# A nanobody against a Nocardioides PAS domain-containing protein

The target was a PAS domain-containing protein from Nocardioides sp. HM61, possibly a single domain of it: MKRNVERLRQELEETGQQLADLRSRFDDAQQVANMGDFDWHIESDESSWSDQLYRIYGYQPQEFNASYDRFLSMVHPDDRDAVTATHRRVYETGGAWSMVERIVRPDGEVRHLATNGEVVKDEVGTPVRLRGTCVDITDRLRAENVVQGISAARLALQMGDVDSVAAFLDRTLQAARAMTTGDLVLNRSDDPDERGMVRSAARSRQT

The starting binder was a 113-residue nanobody: EVQLVESGGGVVQPGGSLRLSCVASRISGEIKATAWYRQTPGNQRDWLATILKNGITFYADSVKGRFTVSRDNAKNTVYLQMNSLRPEDTALYYCRDLSQNYWGQGTLVTVSS

In silico complex, binder last:
């Protein structure tokens, strides 16, 4: 009897160490990928966030208990309606979603998250969880906007339009600055509309 | 244990309305989320609507705009208001406590001209 208890206790300790090692390796991979994950239990309004998701939001790992309202308070105010509408639609249809939303860190820095998620249903088809991943794509979007602005300037130069070259480069620099000051400029790299590079631009600061 | 009792079923003409009730027994205040389902013979139960303890609601596409779920926490009761009823709404209707996975016995709704 005592020998069996000691064997089981040692097996639990070894399993616990294996789990800790796996969690550490998973966190390392998430840090490299700049990716976090979430799992929201809808009925209880409790979410599990990976350590990296807390860091992406600008917090220490596990610093707070994530709830839907807490999560939503960290979404950029202009994106909250689209986020809630997407979550409602996915719950009601039972599908998956993909979106890019902005979040605001405690220091005011805005990050762009590419989120992919899905509904989990129970054995009778009831939606009970929303789970998925977020990738912080802010630096990639900044680089893409710079490349697109340079490409537009090159086209203007080829056509001999020197004034447009300077204007494209100035707007490119302003758009890159706006992404870090809380004024969102989201412009797809293949969008021909130059106004799309500065969606809500206040030239000096966001209002 | 929680016991859920559905009531309010009956026979109604197309275009009519019914209100179903789901009364939970003495585990009042412990019910956080409640959902409604319906079942026709030979088919699986279909999820229709969910209401959370805080009153947030969700609806399946098949009933959105016609059915409304609500709750009265003081009476430990959840309601399903069914409007613009159609013959395909004929089914046995169930409520379920999602937190403890308890089901009611069902109440029959027949939509017939």
């Amino acid at each position: 009897m005592k020998r069996n208890v000691e064997r089981l206790r040692q097996e639990l300790e070894e399993t616990g160490q294996q789990l800790a090692d796996l969690r550490s390796r998973f966190d390392d991979a998430q840090q490299v990928a700049n990716m976090g994950d979430f799992d929201w239990h809808i009925e209880s309004d409790e979410s599990s966030w990976s350590d990296q998701l807390y860091r992406i939001y600008g917090y220490q790992p596990q610093e707070f208990n994530a709830s839907y309202d807490r999560f939503l308070s960290m979404v950029h105010p202009d994106d909250r309606d689209a986020v809630t509408a997407t979550h409602r639609r996915v719950y009601e249809t039972g599908g998956a979603w993909s979106m890019v939303e902005r979040i605001v860190r405690p220091d005011g820095e805005v990050r762009h998250l590419a989120t992919n998620g899905e509904v989990v249903k129970d054995e009778v088809g009831t939606p009970v969880r929303l789970r998925g991943t977020c990738v912080d794509i802010t630096d990639r979007l900044r680089a893409e906007n710079v490349v697109q602005g340079i490409s537009a300037a090159r086209l203007a130069l080829q056509m001999g339009d020197v004034d447009s070259v300077a204007a494209f480069l100035d707007r490119t620099l302003q758009a890159a600055r706006a992404m870090t000051t809380g004024d969102l400029v989201l412009n797809r790299s293949d969008d021909p509309d130059e106004r799309g590079m500065v969606r809500s631009a206040a030239r000096s600061r966001q209002t | 244990e929680v016991q859920l009792v559905e009531s309010g079923g009956g026979v109604v003409q197309p275009g009519g309305s019914l209100r179903l009730s789901c009364v939970a027994s003495r585990i009042s205040g412990e019910i956080k989320a409640t959902a409604w389902y319906r079942q026709t013979p030979g088919n699986q139960r279909d999820w229709l609507a969910t209401i959370l303890k805080n009153g947030i609601t969700f609806y399946a596409d098949s009933v959105k705009g016609r059915f409304t779920v609500s709750r009265d926490n003081a009476k430990n009761t959840v309601y399903l208001q069914m409007n613009s009823l159609r013959p395909e709404d004929t089914a046995l209707y169930y409520c379920r406590d999602l937190s403890q996975n308890y089901w009611g016995q069902g109440t029959l709704v027949t939509v017939s001209s």

The site comprised the target's loops around Glu43 and from Asp122 to Pro127, their adjoining strands, and helical surfaces bearing Tyr68, Arg88, Tyr91 and Glu92. The nanobody's CDR2 lay against the helices and Ile42, CDR1 against Glu43, and CDR3 against Asp122 and Thr126, with framework residues joining in. Numbering runs sequentially along each chain, without an antibody scheme.

Every structure and outcome here came from computational prediction, and none from a laboratory measurement.

## The Ile42–Ser44 loop

The first candidate changed the nanobody's lysine 32 to histidine, with no appreciable effect on predicted binding. Lys32 had grazed the target's Glu43; His32 rested against Ser44, and the binder's Ser99 gained a hydrogen bond to the Glu43 backbone. These contacts brought no net advantage, and the starting design remained the running best.

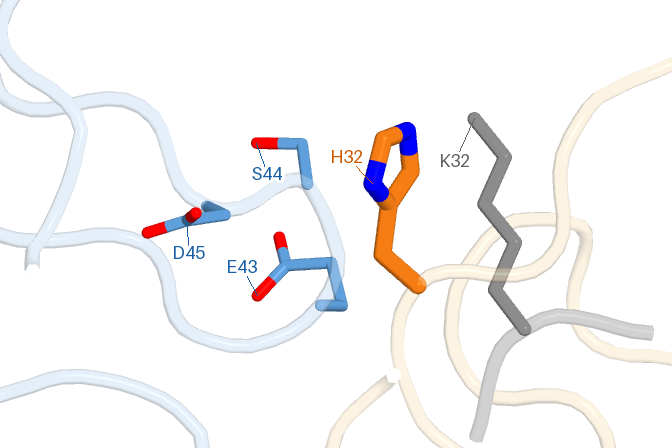
Lysine 32 to histidine beside the target's Glu43, Ser44 and Asp45, with the old side chain in gray, the new in orange and target residues in blue. Dashes in these pictures mark polar contacts in a single prediction; the discussion ignores those that don't recur across predictions.

Changing leucine 52 to valine left predicted binding about the same and was not kept. Both side chains packed against the target's Ile42, suggesting that a shorter hydrophobic group sufficed. The binder's Ile56 also reached the target's Tyr68, without evident benefit.

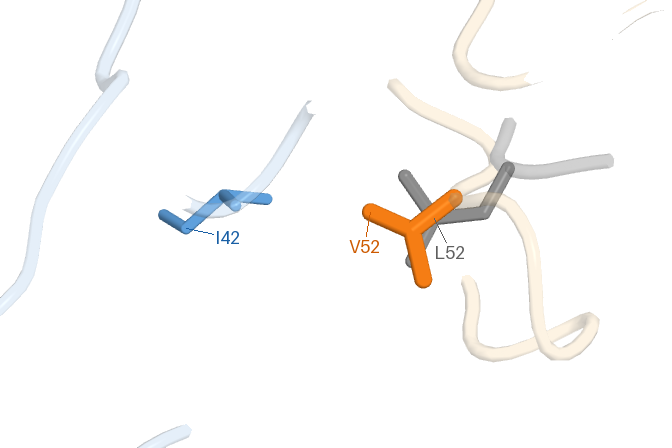
Leucine 52 to valine, with the target's Ile42.

## The Asp122–Thr126 loop and the Tyr91 helix

The next candidate combined leucine 52 to phenylalanine, tyrosine 59 to phenylalanine, arginine 96 to asparagine and leucine 98 to valine, and was predicted to impair binding severely. No reliable complex emerged. Arg96 had formed a salt bridge with the target's Asp122 and a hydrogen bond to Thr126, against which Leu98 also packed. Short, neutral asparagine could not supply that charge, a plausible cause, although any of the edits might have contributed.

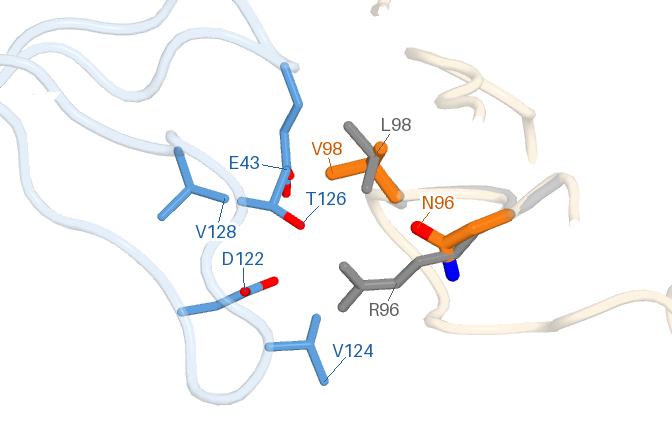
Leucine 98 to valine and arginine 96 to asparagine, overlaid on the earlier pose near the target's Glu43, Asp122 and Thr126.

Together, isoleucine 56 to valine, phenylalanine 58 to leucine, leucine 98 to phenylalanine and serine 99 to glycine were predicted to impair binding greatly. The binder's placement became uncertain. Its Phe58 had packed against the target's Arg88, Tyr91 and Glu92, whereas positions 56 and 99 made only glancing contact. Losing that broad ring, or crowding the target's Thr126 with a new one at 98, may have been responsible.

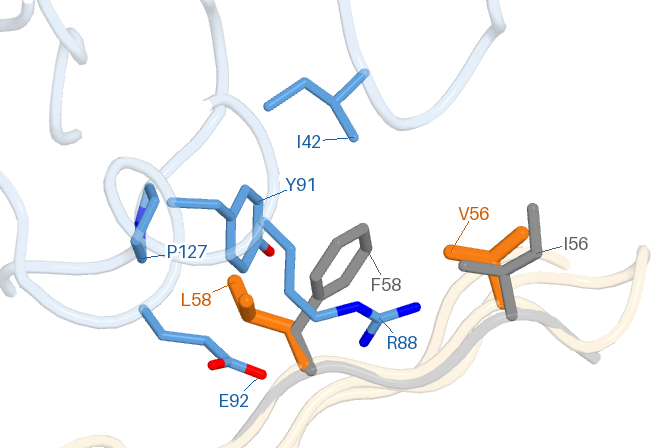
Phenylalanine 58 to leucine and isoleucine 56 to valine, superimposed on the earlier pose by the target's Arg88, Tyr91 and Glu92.

Alanine 33 to valine, phenylalanine 58 to leucine, arginine 96 to glycine and asparagine 101 to proline were likewise predicted to impair binding heavily. With no trustworthy pose, the cause stayed open. The candidate gave up both the aromatic ring and the salt bridge, while adding bulk where Ala33 had met the target's Glu43.

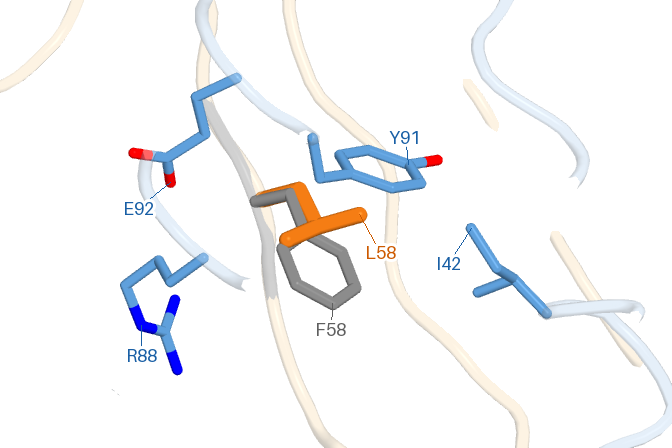
Phenylalanine 58 to leucine, set on the earlier pose with the target's Ile42, Arg88, Tyr91 and Glu92.

Changing threonine 50 to tryptophan and phenylalanine 58 to tryptophan produced a steep fall in predicted binding. Again no dependable pose was found. Thr50 had hydrogen-bonded to the target's Tyr91, which both original residues packed against. Two indole rings probably overfilled that space, besides removing the threonine hydroxyl. The starting design was still the running best.

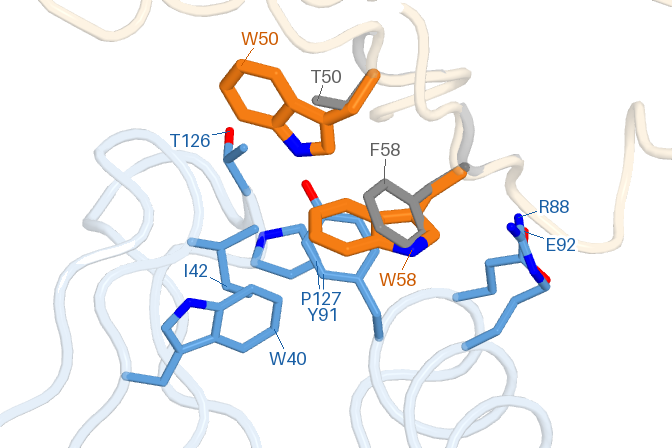
Tryptophans replacing threonine 50 and phenylalanine 58, placed on the earlier pose around the target's Arg88, Tyr91 and Glu92.

## CDR2 and the surrounding interface

A candidate carrying leucine 52 to proline, lysine 53 to arginine, isoleucine 56 to methionine and threonine 57 to glutamine was predicted to improve binding and became the running best. Pro52 preserved the packing on the target's Ile42, Gln57 kept the backbone hydrogen bond to Arg88, and Arg53 made no lasting contact. Where Ile56 had only brushed the target's Arg88, Met56 packed against Tyr68. Flexible methionine suits an aromatic surface, and proline may have stiffened the loop, but neither edit was tested alone.

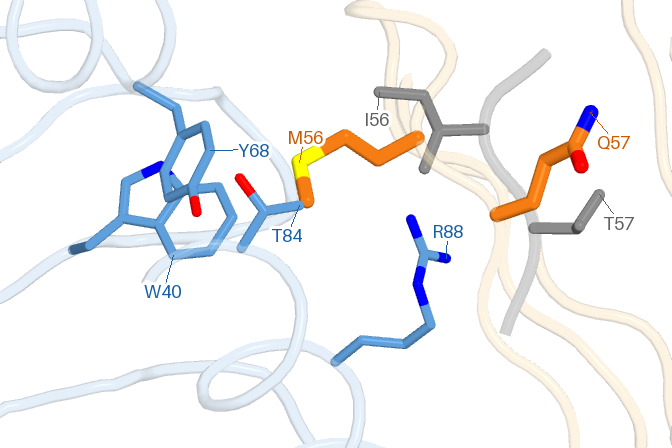
Threonine 57 to glutamine and isoleucine 56 to methionine, with the target's Trp40, Tyr68, Thr84 and Arg88.

Proline 52 to threonine with arginine 96 to tyrosine was predicted to impair binding sharply. Thr52 scarcely reached the target's Ile42. Tyr96 hydrogen-bonded to the target's Asp122 and packed on Val124, but the salt bridge and arginine's bond to Thr126 were gone, as was the packing of the binder's Tyr37 on Thr126. A neutral donor seemed a poor replacement for the charge, though the loosening at 52 could also have mattered.

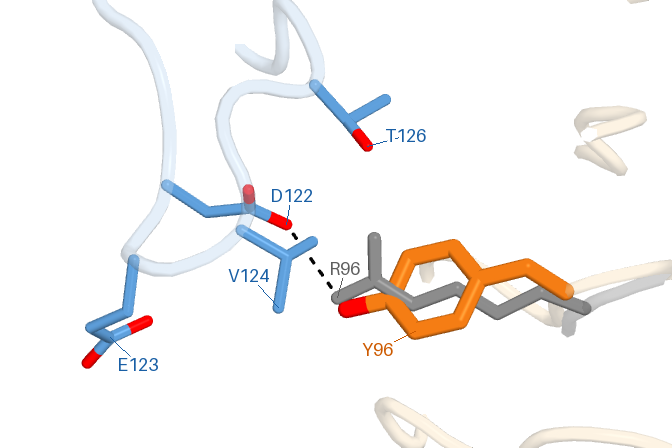
Arginine 96 to tyrosine beside the target's Asp122, Glu123, Val124 and Thr126.

On its own, threonine 34 to valine was predicted to improve binding, and it joined the running best. Neither residue had a steady contact with the target, so the interface did not explain the gain. Replacing a hydroxyl with a methyl group may have improved packing within the nanobody beneath CDR1.

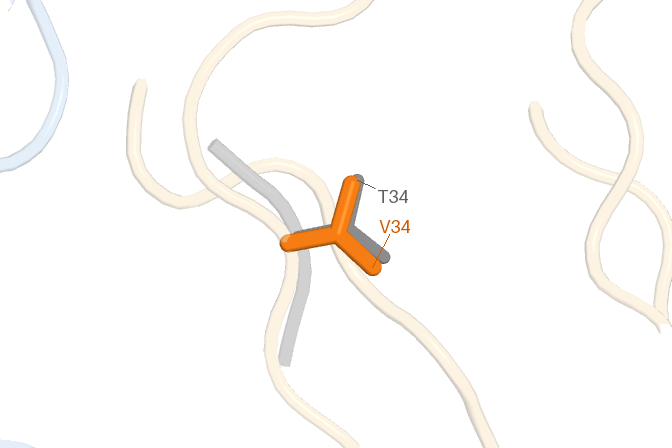
Threonine 34 to valine, with no target residue close enough to draw.

With arginine 53 to serine, asparagine 54 to aspartate, phenylalanine 58 to asparagine and arginine 96 to glutamate, predicted binding dropped drastically. The complex could not be modelled with confidence. Glu96 would have faced the target's Asp122, and Asp54 its Asp69, inviting repulsion at both places. The ring against the target's Tyr91 was also lost, so the damage could not be apportioned.

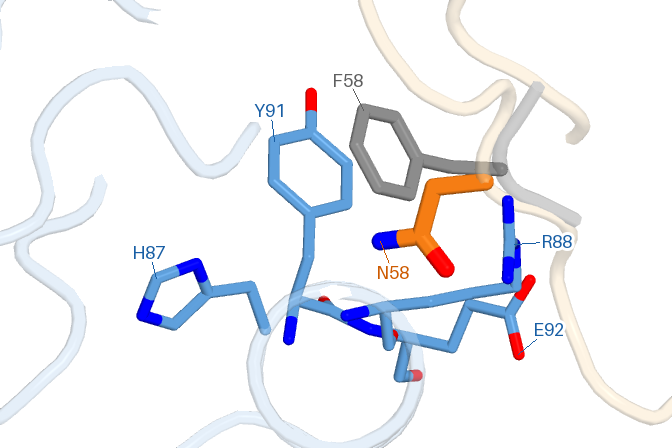
Phenylalanine 58 to asparagine, laid over the earlier pose with the target's His87, Arg88, Tyr91 and Glu92.

Proline 52 to leucine, arginine 96 to asparagine, leucine 98 to proline and asparagine 101 to threonine were together predicted to impair binding profoundly. No convincing pose remained. Besides removing the salt bridge, the candidate replaced Leu98, which by now spanned the target's Glu43 and Thr126, with a proline that may have distorted CDR3.

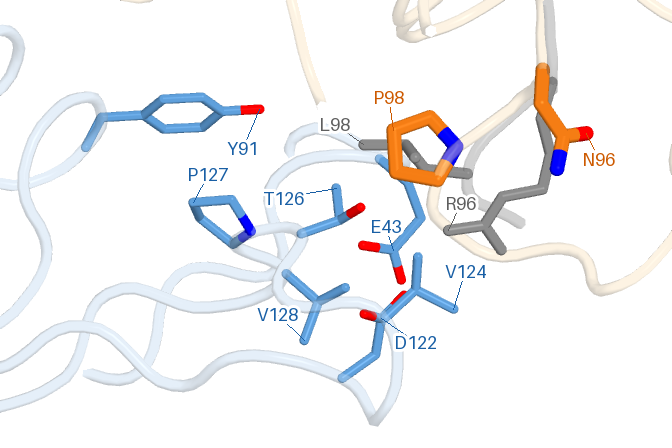
Leucine 98 to proline and arginine 96 to asparagine, near the target's Glu43, Asp122, Val124 and Thr126.

The single edit asparagine 54 to serine was predicted to impair binding and was discarded. Asn54 had lightly touched the target's Tyr68 and Asp69; Ser54 reached only Asp69. The binder's Met56 gained packing on the target's Thr84 and Arg88, yet this did not compensate. Such faint lost contact explained little, and asparagine may instead have supported the CDR2 turn.

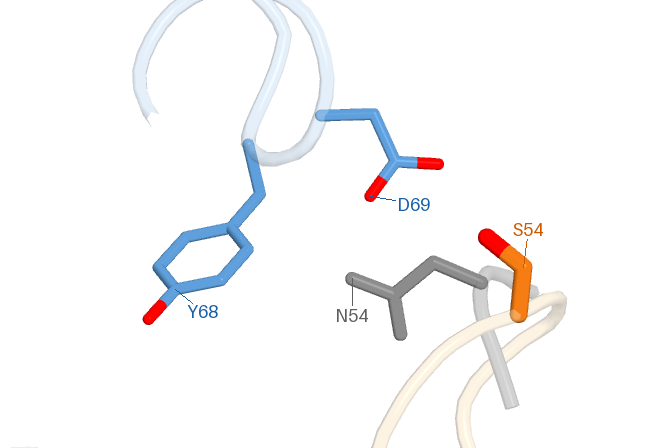
Asparagine 54 to serine, with the target's Tyr68 and Asp69.

## CDR1 and the rim of the site

Glycine 29 to tyrosine with isoleucine 31 to methionine made little difference to predicted binding, and the running best stood. Neither position engaged the target consistently before or after, so the new side chains apparently found no partner.

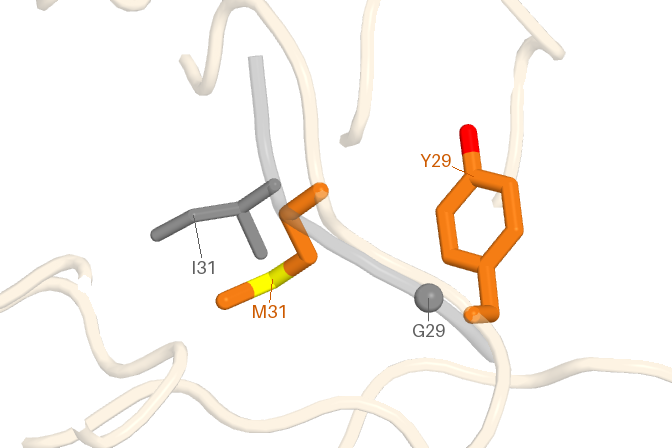
Glycine 29 to tyrosine and isoleucine 31 to methionine, with no target residue within drawing range.

The combination of lysine 32 to histidine, proline 52 to isoleucine, methionine 56 to leucine and asparagine 101 to histidine was predicted to impair binding and was set aside. His32 packed on the target's Glu43 and Ser44, but the binder's Ala33 and Ser99 lost their packing on Glu43. Ile52 met the target's Trp40 instead of Ile42, Leu56 stayed on Tyr68, and His101 lost a faint contact with Glu123. The binder's Asn54 gained a hydrogen bond to the target's Asp69, and its Trp47 gained packing on Pro127. These additions seemingly did not offset the changes at Ile42 and Glu43.

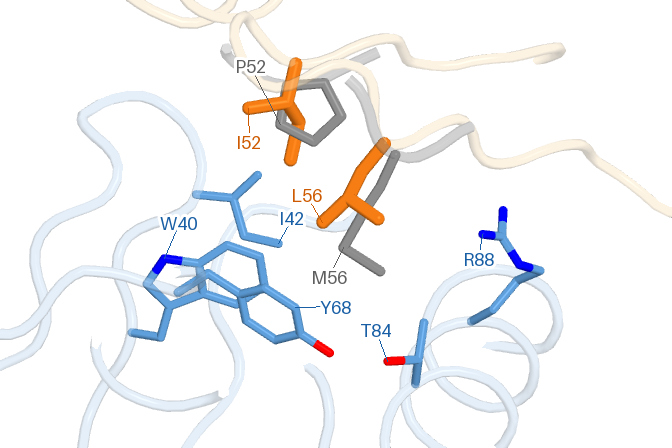
Methionine 56 to leucine and proline 52 to isoleucine, among the target's Trp40, Ile42, Tyr68, Thr84 and Arg88.

Pairing glycine 29 to tyrosine with serine 99 to tyrosine was predicted to improve binding, and both edits entered the running best. Ser99 had packed on the target's Glu43 alone, while the larger Tyr99 covered Ser44 too. Tyr29 still had no steady contact and had appeared in a neutral candidate, making Tyr99 the likelier contributor, though it was not isolated.

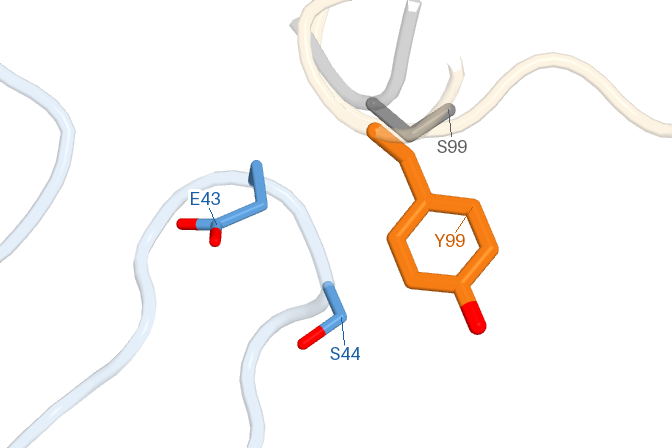
Serine 99 to tyrosine against the target's Glu43 and Ser44.

Changing tyrosine 59 to serine left predicted binding essentially unchanged and was not adopted. The hydrogen bond to the target's Glu92 persisted, as it came from the binder's backbone and needed no ring. The binder's Asp61 came near the similarly charged Glu92, without a clear penalty.

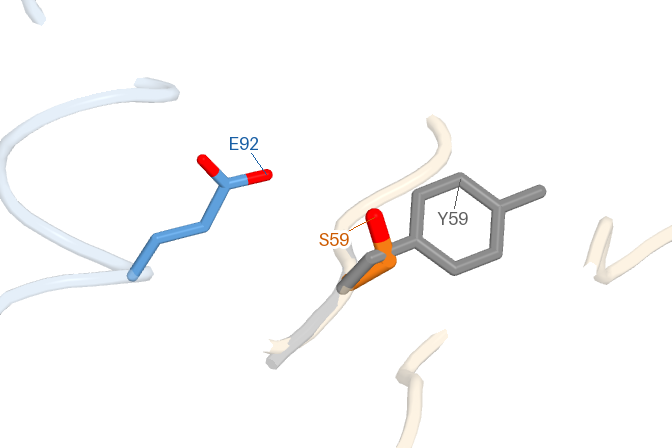
Tyrosine 59 to serine, with the target's Glu92.

## The whole interface

The best design overall carried Tyr29, Val34, Pro52, Arg53, Met56, Gln57 and Tyr99. It had a confidently modelled interface and was predicted to bind far better than the start.

Its sequence was: EVQLVESGGGVVQPGGSLRLSCVASRISYEIKAVAWYRQTPGNQRDWLATIPRNGMQFYADSVKGRFTVSRDNAKNTVYLQMNSLRPEDTALYYCRDLYQNYWGQGTLVTVSS

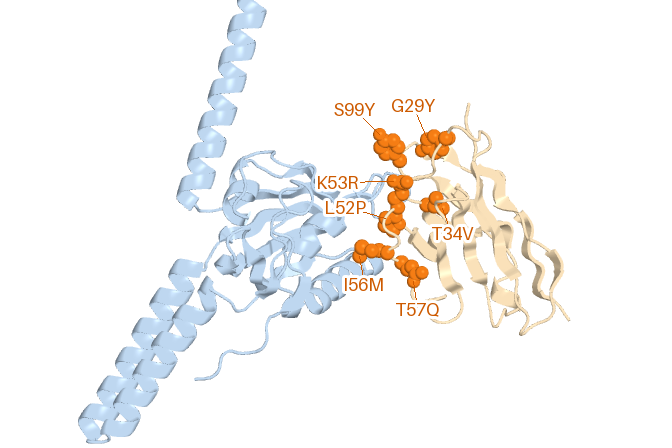
The final complex, with the target in pale blue, the binder in pale orange and side chains differing from the start as orange spheres.

The predictions favored a binder with positively charged Arg96 at the target's Asp122 and Thr126, and aromatic Phe58 across Arg88 and Tyr91. Every candidate replacing either fared far worse, though always with other edits. The binder's small, polar Thr50 bonded to the target's Tyr91, and its Leu98 bridged Glu43 and Thr126. Its Ala33 met Glu43 backbone to backbone, while its framework Tyr37, Trp47 and Lys64 engaged Thr126, Tyr91 and Glu92 respectively, though these framework residues were never varied.

Around this core, the predictions favored a compact nonpolar residue at binder position 52 against the target's Ile42, methionine at 56 against Tyr68, and tyrosine at 99 over Glu43 and Ser44. Within the nanobody they preferred valine at 34 and asparagine at 54, while 57 and 59 bonded through the backbone and tolerated new side chains. They argued against losing the charge at 96, shrinking the ring at 58, placing acidic residues opposite the target's aspartates, and crowding its Tyr91 with paired tryptophans.